Student: A lone tryptophan stands out on a loop at this binding site, with a tyrosine next to it. It belongs to our target, a cupin type-2 domain-containing protein.

The target sequence is: MVKNLFSAIPAKLEQEAFNSLLEHNAVKIERIVSEGHTSPESGWYDQDLHEWVLIIQGEGHLEFEDGRIEKMKAGDHLNIPARVKHKVCWTDPNQKTIWLAVFYQD

The starting binder, a nanobody, is: EVQLQASGGGLVQPGGSLRLSCAASGIVIRFYYMSWYRQAPGKQREVVATITTGGSTKYQDSVEGRFTISRDMAKNTVYLQMNSLKPEDTAVYFCNARSYRFGGPNYWGQGTQVTVSS

Backbone model:
């Protein structure tokens, strides 16, 4: 059955929403919805899997441990290798930002 | 629907061994931090062992060297091998699957009782 990436999004989000779209042994695909949400001040993502991330709509900023900030908007994508520490430091509070994340390993 | 089915508990004598199993459905365990927790009567639930998405393991100090967490990707199942069991290991043991995402999904299984008694 065809599903739509823009459907089933709550009008009010207390925190980022994460929905698994596909899980198979080699790959996981996840929708992330943000609206002004950021990672905790002291929290860093440091996962064992590679993550390719795309912004479908909206805008979000990723901060890396070396201080680099990648500003991403609709159509932008980035590959984050396993064990590269990163956090969401800003997302647009005036709209839903929809990210598509693909997790994979070597 | 996500289900984590824990089994393998029982009554054993001090020094004995048990192997707990946690069969998962509705998720693929490769993409979750999988943990065993335990809760003794009157105590708070505590993490015993964790295996990360990449296969790295961490243990509570009191069980390190005695317990081993492992997983079988083909069976989508996580194990806890418990050796040299002590009376203080008596507890209900719970399987947990946690997203690495801040605020992300966190799933709990039903517990399985482990009793270490003479």
């Amino acid at each position: 059955m065809v599903k739509n990436l823009f459907s089933a999004i709550p009008a009010k989000l207390e925190q980022e929403a994460f929905n698994s779209l596909l899980e198979h042994n080699a790959v996981k695909i996840e929708r992330i919805v943000s609206e002004g949400h950021t990672s905790p001040e002291s929290g860093w993502y440091d996962q064992d899997l590679h993550e390719w991330v795309l912004i479908i709509q909206g805008e979000g900023h990723l901060e890396f441990e070396d201080g680099r900030i990648e500003k991403m908007k609709a159509g932008d994508h980035l590959n984050i290798p396993a064990r590269v520490k990163h956090k969401v430091c800003w997302t647009d509070p005036n709209q839903k930002t929809i990210w598509l994340a693909v997790f994979y390993q070597d | 629907e996500v289900q984590l089915q824990a089994s393998g508990g029982g009554l054993v004598q001090p020094g004995g061994s048990l192997r707990l199993s946690c069969a998962a459905s509705g998720i693929v365990i490769r993409f979750y931090y999988m943990s065993w927790y335990r809760q003794a009567p009157g105590k708070q639930r505590e993490v015993v062992a964790t295996i990360t998405t990449g296969g790295s393991t961490k243990y509570q100090d009191s069980v390190e060297g005695r317990f081993t967490i492992s997983r079988d990707m083909a069976k989508n199942t996580v194990y806890l091998q418990m050796n040299s069991l002590k009376p203080e290991d008596t507890a209900v043991y719970f399987c947990n699957a946690r997203s690495y995402r801040f605020g992300g999904p966190n799933y709990w299984g039903q517990g399985t009782q482990v009793t270490v008694s003479s």

How does the binder meet that tryptophan?

Tutor: Counting sequentially along each chain, without antibody numbering, it is the target's W44, and F102 in the binder's CDR3 loop rests against it. The binder's CDR1 lies along target residues E23 to K28, and CDR2 sits by target D48. All structures and outcomes here are computed predictions, untested by experiment.

Student: Call the best design so far the baseline. Which way does M to T at binder position 34 shift affinity?

Tutor: Neither way; predicted affinity is about unchanged, so the baseline stays. This CDR1 position makes no lasting contact with the target as either residue.

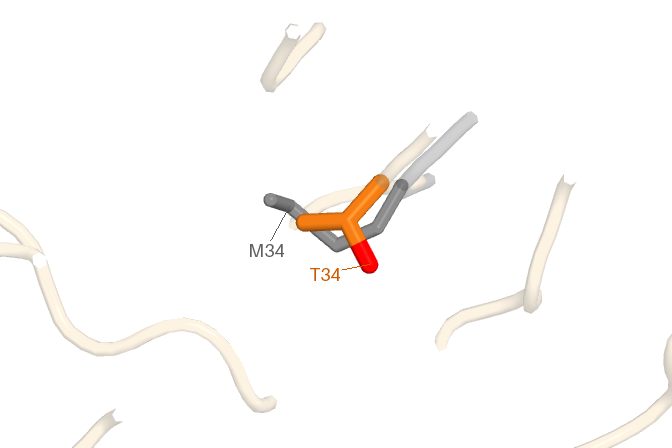
M to T at position 34, with the old side chain gray and the new one orange; target residues, blue in these close-ups, are too distant to appear. Only one of the repeated predictions is pictured each time, with dashes for its possible hydrogen bonds; the text follows the consensus of the predictions, so the two can differ.

Student: Is a variant with G to D at 54, K to N at 58 and R to K at 98 a stronger binder than the baseline?

Tutor: No, it is predicted to be far weaker. The binder docks differently, and the backbone hydrogen bond from position 54 in CDR2 to target D48 disappears. Positions 58 and 98 stay clear of the target before and after. With these changes bundled, none can be singled out.

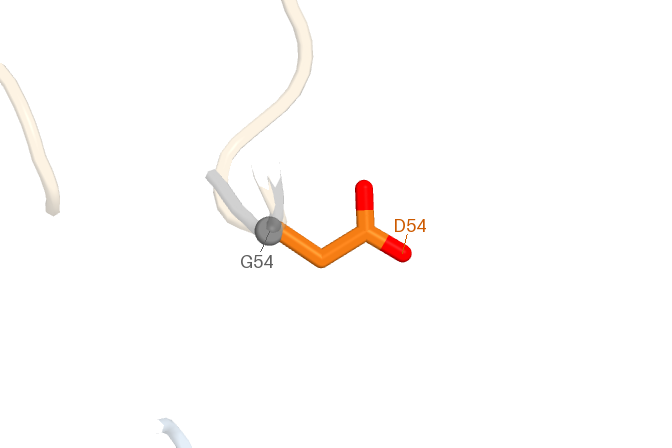
G to D at position 54, with no target residue near enough to draw.

Student: Would R to G at position 101 be a gain or a loss?

Tutor: A predicted loss. This CDR3 arginine forms salt bridges with target E30 and E51 and lies against target F18, I32 and Y45. Glycine offers none of that, and the binder's neighboring F102 and G103 lose contacts too. New contacts from CDR1 and CDR2 apparently fail to compensate.

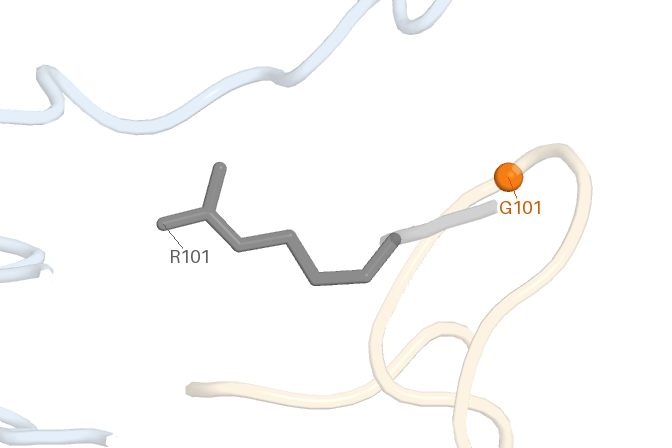
R to G at position 101, with no target residue in range.

Student: Suppose we swap in R to T at 30, Y to K at 33 and R to F at 101. Is that an upgrade?

Tutor: No, a large predicted downgrade, and no reliable binding arrangement emerges. In the baseline, binder R30 hydrogen-bonds to target Q105 and the backbone of N25, while binder Y33 only grazes target D46. Phenylalanine cannot replace the salt bridges at 101, which may contribute, though the changes are not separated.

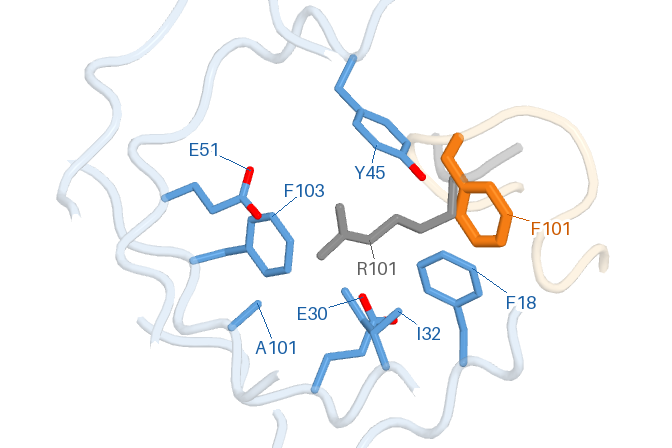
R to F at position 101, with target F18, E30, I32, Y45, E51 and F103.

Student: In which direction does T to H at position 52 move affinity?

Tutor: Neither; it likely stays about level, and the baseline keeps threonine. Histidine merely brushes target D48, where threonine makes a hydrogen bond, so that CDR2 bond seems dispensable.

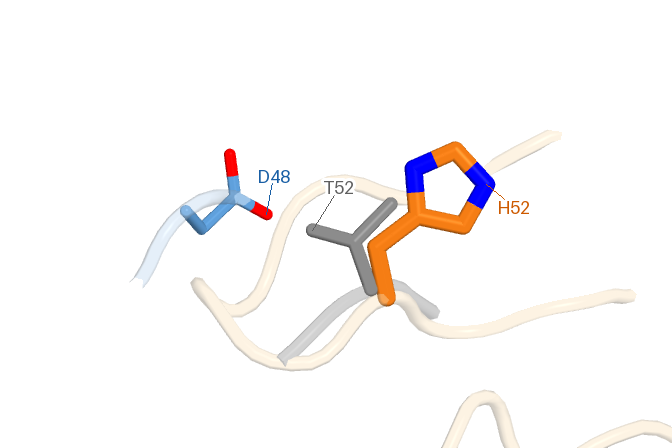
T to H at position 52, beside target D48.

Student: Does Y to I at position 100 make a stronger binder?

Tutor: Yes, stronger by prediction, and it becomes the baseline. The CDR3 tyrosine touches target Y45, Q47 and F103 and hydrogen-bonds to E51. Isoleucine keeps only Q47 and F103. Fewer contacts hardly explain a gain, though a smaller nonpolar side chain may fit more comfortably here.

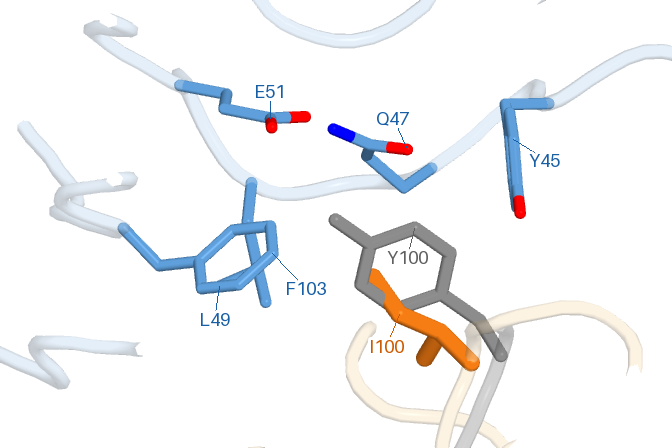
Y to I at position 100, among target Y45, Q47, L49, E51 and F103.

Student: Gain or loss for T to S at 53, G to D at 54 and F to Q at 102?

Tutor: A heavy predicted loss. Binder S53 trades packing on target L49 for a hydrogen bond to D48, while binder D54 brings a like charge close to that same aspartate. Binder Q102 hydrogen-bonds to the backbone of target S42, but gives up phenylalanine's packing on G43 and W44 and its backbone bond to Y45. Repulsion and lost aromatic packing are both plausible causes.

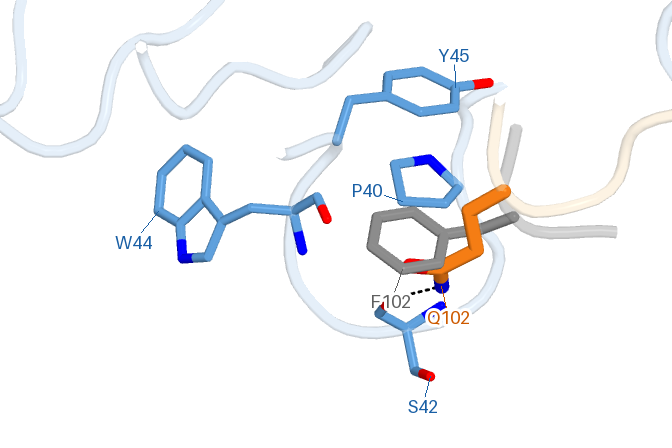
F to Q at position 102, with target P40, S42, W44 and Y45.

Student: Suppose we try R to F at 30, F to Y at 31 and F to I at 102. An upgrade?

Tutor: No, a steep downgrade in predicted binding. Binder F30 lies against target L49 and Q105 but cannot make arginine's hydrogen bonds. Binder Y31 gains hydrogen bonds to the target backbone around H24 to K28, yet loses touch with target F103. Binder I102 no longer reaches target G43 or W44. Whichever change matters most, the new hydrogen bonds do not rescue the combination.

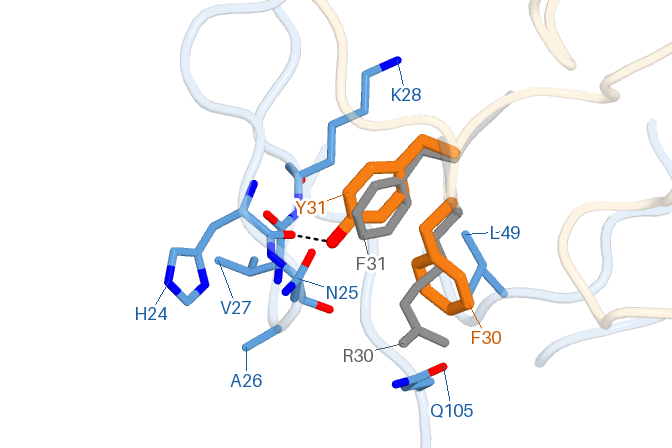
F to Y at position 31 and R to F at position 30, with target H24 to K28, L49 and Q105.

Student: Which way does F to I at position 31 push affinity?

Tutor: Downward; it likely drops sharply, and the binder finds no dependable placement. The CDR1 phenylalanine nestles among target N25, V27, K28, L49 and F103. Isoleucine is also hydrophobic, so this isolated change suggests that the ring's size and flat shape matter.

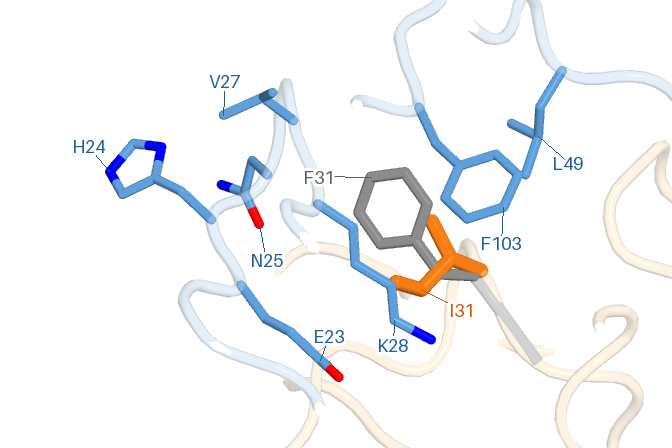
F to I at position 31, with target E23, H24, N25, V27, K28, L49 and F103.

Student: Is the variant with Y to D at position 33 stronger than the baseline?

Tutor: Yes, it is predicted to be stronger, and it is the new baseline, keeping I100. Neither residue holds a contact with the target from this CDR1 position, so the contacts leave the gain unexplained.

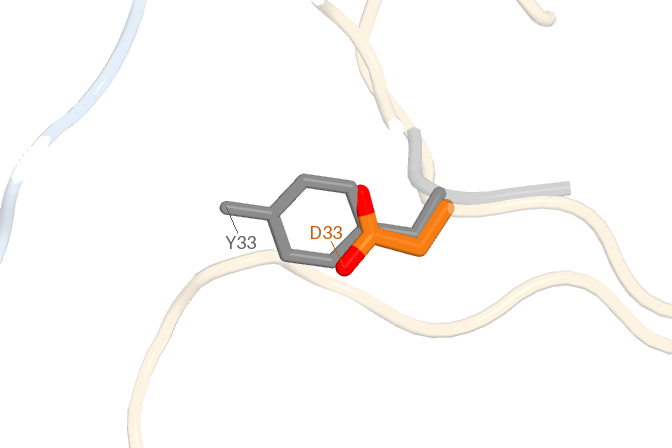
Y to D at position 33, with no target residue close enough to show.

Student: Would Y to N at 32, R to M at 101 and F to E at 102 be a gain or a loss?

Tutor: A large predicted loss, with no trustworthy complex to inspect. Together they remove the binder tyrosine that hydrogen-bonds to target E23 and K28, the positive charge facing target E30 and E51, and the ring against target W44. Any of these could contribute.

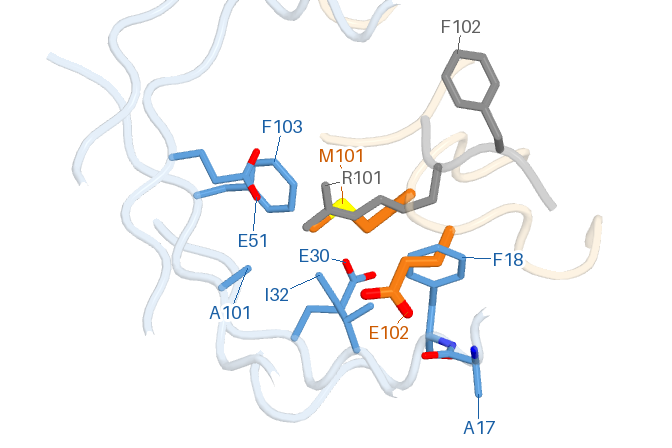
R to M at position 101 and F to E at position 102, with target A17, F18, E30, I32, E51 and F103.

Student: Suppose we make K to N at position 58 by itself. Is that an upgrade?

Tutor: No, the prediction is more of a wash, and lysine stays. Neither side chain engages the target from this part of CDR2.

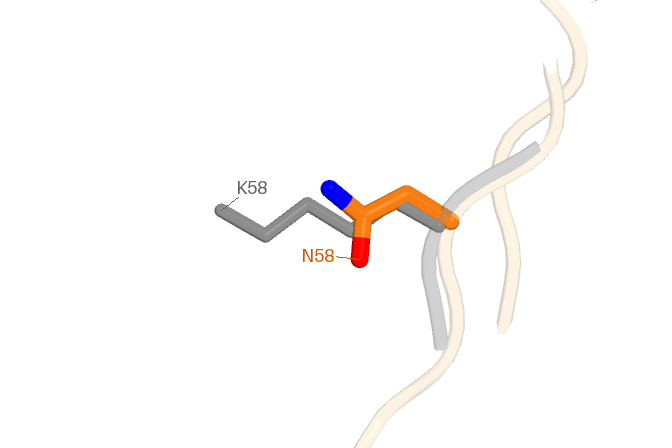
K to N at position 58, with no target residue nearby.

Student: And how does R to K at position 98 alone shift affinity?

Tutor: Predicted affinity is about unchanged, so the baseline stands. This CDR3 position keeps its positive charge and remains out of contact with the target.

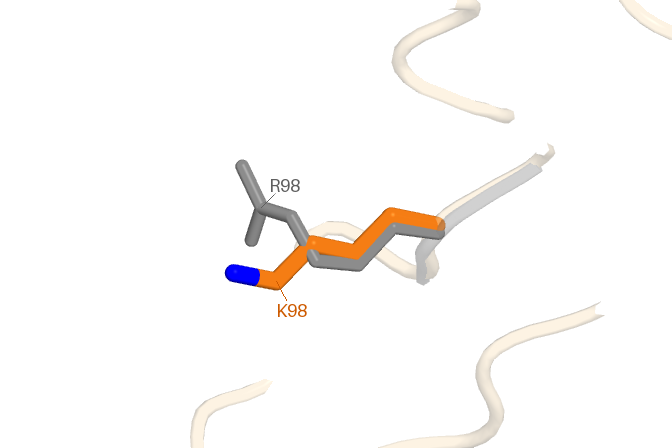
R to K at position 98, with no target residue within drawing range.

Student: Do I to R at 27, F to S at 31 and R to T at 101 give a stronger binder?

Tutor: No, a much weaker one by prediction, with no convincing docked structure. Binder I27 only skims target E23 in this baseline. Small polar residues replace both the ring at 31 and the arginine at 101, and each position has already proved sensitive alone, but their shares here are unknown.

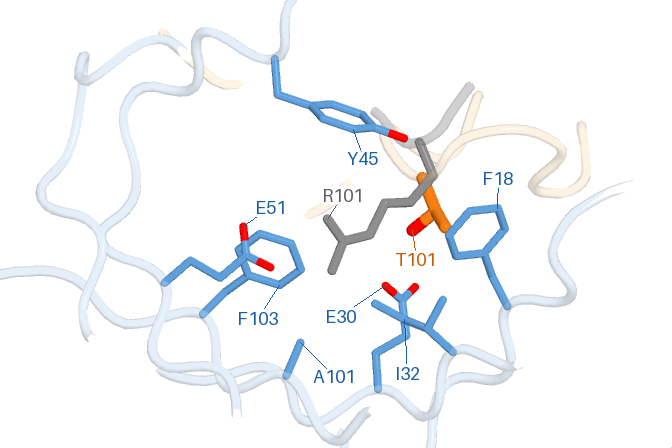
R to T at position 101, with target F18, E30, I32, Y45, E51 and F103.

Student: Gain or loss for M to T at 34, G to D at 54 and R to K at 98?

Tutor: A predicted gain, and all three join the baseline. Binder T34 and K98 make no stable target contact. Binder D54 gives up glycine's backbone bond to target D48, but rests against that residue and forms a salt bridge with target R83. That bridge is a plausible source of the gain, though D54 is never tried alone. It also appears in two much weaker variants that lack the bridge, so its value seems to depend on context.

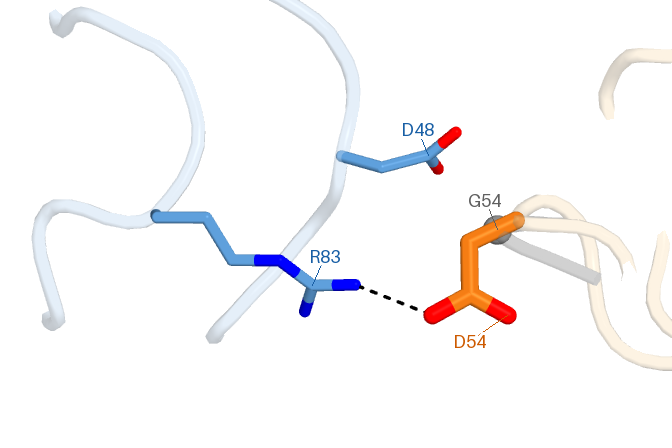
G to D at position 54, with target D48 and R83.

Student: Suppose we swap in R to Y at position 101. Would that be an upgrade?

Tutor: No, a major predicted downgrade. Tyrosine fills the space, touching target F18, E30, I32, Y45 and F103, but the salt bridges to E30 and E51 are gone. Since glycine also does worse, the likely requirement is positive charge, which bulk cannot replace.

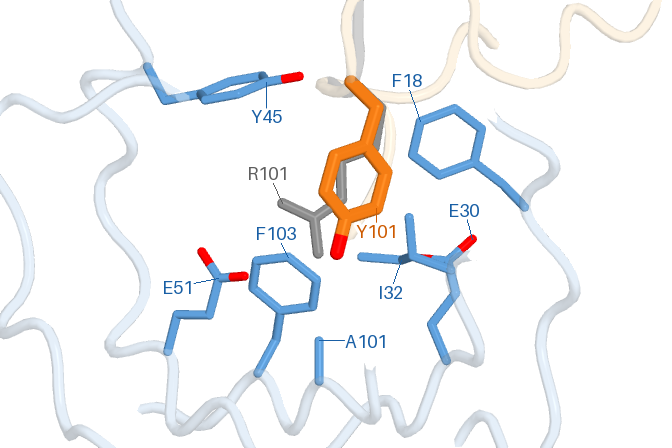
R to Y at position 101, among target F18, E30, I32, Y45, E51 and F103.

Student: Which way does I to R at position 27 take affinity on its own?

Tutor: Downward, and likely a long way; no credible binding position is found. The CDR1 isoleucine now sits against target E23. An arginine near a glutamate sounds attractive, but perhaps this long, charged side chain cannot be accommodated without disturbing the loop.

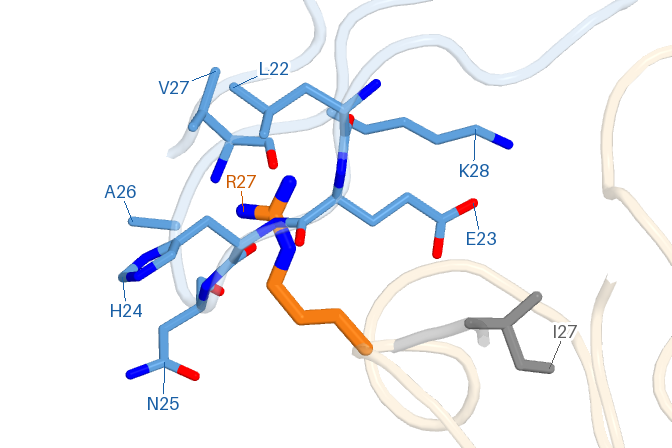
I to R at position 27, beside target L22 to K28.

Student: Is a variant with I to F at 27, D to S at 54 and G to S at 103 stronger?

Tutor: No, it is predicted to be far weaker. Binder F27 scarcely reaches target E23. Binder S54 makes a backbone bond to target D48 but loses the R83 salt bridge. Binder S103 exchanges glycine's backbone bond to target Q15 for packing there and a bond to the E16 backbone. Binder R30 also loses its baseline salt bridge to target D48. The lost charge pairs may matter, but no change is isolated.

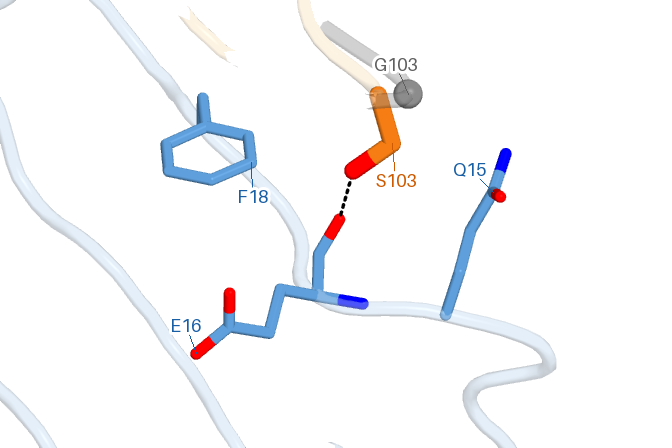
G to S at position 103, with target Q15, E16 and F18.

Student: Would Y to L at position 32 be a gain or a loss?

Tutor: A large predicted loss. The CDR1 tyrosine leans on target E23 and hydrogen-bonds to both E23 and K28. Leucine has no hydroxyl and keeps no contact. The binder shifts, and its I27 and V28 lose packing on target E23 and H24 respectively, suggesting that tyrosine steadies this whole stretch.

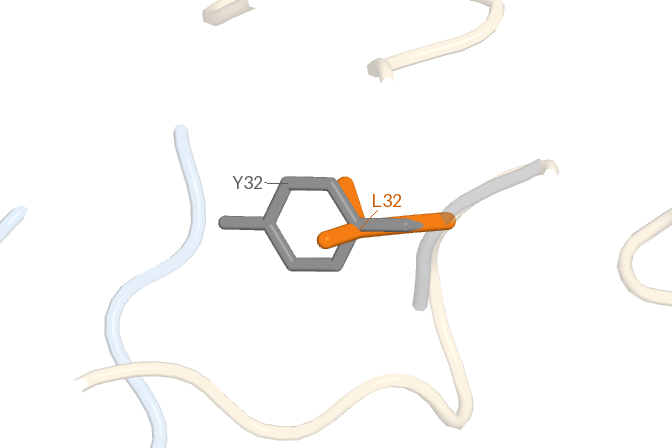
Y to L at position 32, with no target residue close enough to appear.

Student: Which design comes out best overall?

Tutor: The one with Y to D at 33, M to T at 34, G to D at 54, R to K at 98 and Y to I at 100. It is predicted to bind far better than the start, with a confidently modelled interface.

Its sequence is: EVQLQASGGGLVQPGGSLRLSCAASGIVIRFYDTSWYRQAPGKQREVVATITTDGSTKYQDSVEGRFTISRDMAKNTVYLQMNSLKPEDTAVYFCNAKSIRFGGPNYWGQGTQVTVSS

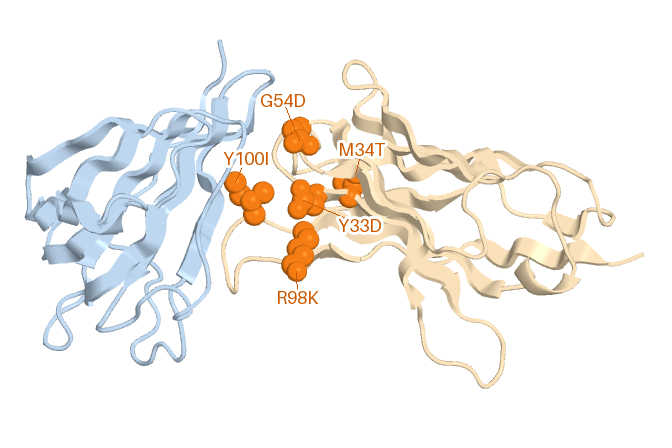
The whole final complex, with the target pale blue, the binder pale orange and side chains that differ from the start as orange spheres.

Student: So what does this target want from a binder?

Tutor: The predictions favor arginine at binder position 101, pairing with target E30 and E51 amid aromatic residues. In CDR1 they favor phenylalanine at 31 against target V27, L49 and F103, tyrosine at 32 bonding to target E23 and K28, and isoleucine at 27. At 100 they prefer isoleucine to tyrosine, and at 33 aspartate, for reasons the contacts do not reveal.

On evidence from combined changes only, they also favor phenylalanine at 102 against target W44 and Y45, arginine at 30 near target D48 and Q105, and aspartate at 54 when it can reach target R83. Binder positions 34, 52, 58 and 98 tolerate the substitutions tried.

The predictions argue against removing the positive charge at 101, replacing the rings at 31 and 32 with aliphatic side chains, and putting arginine at 27.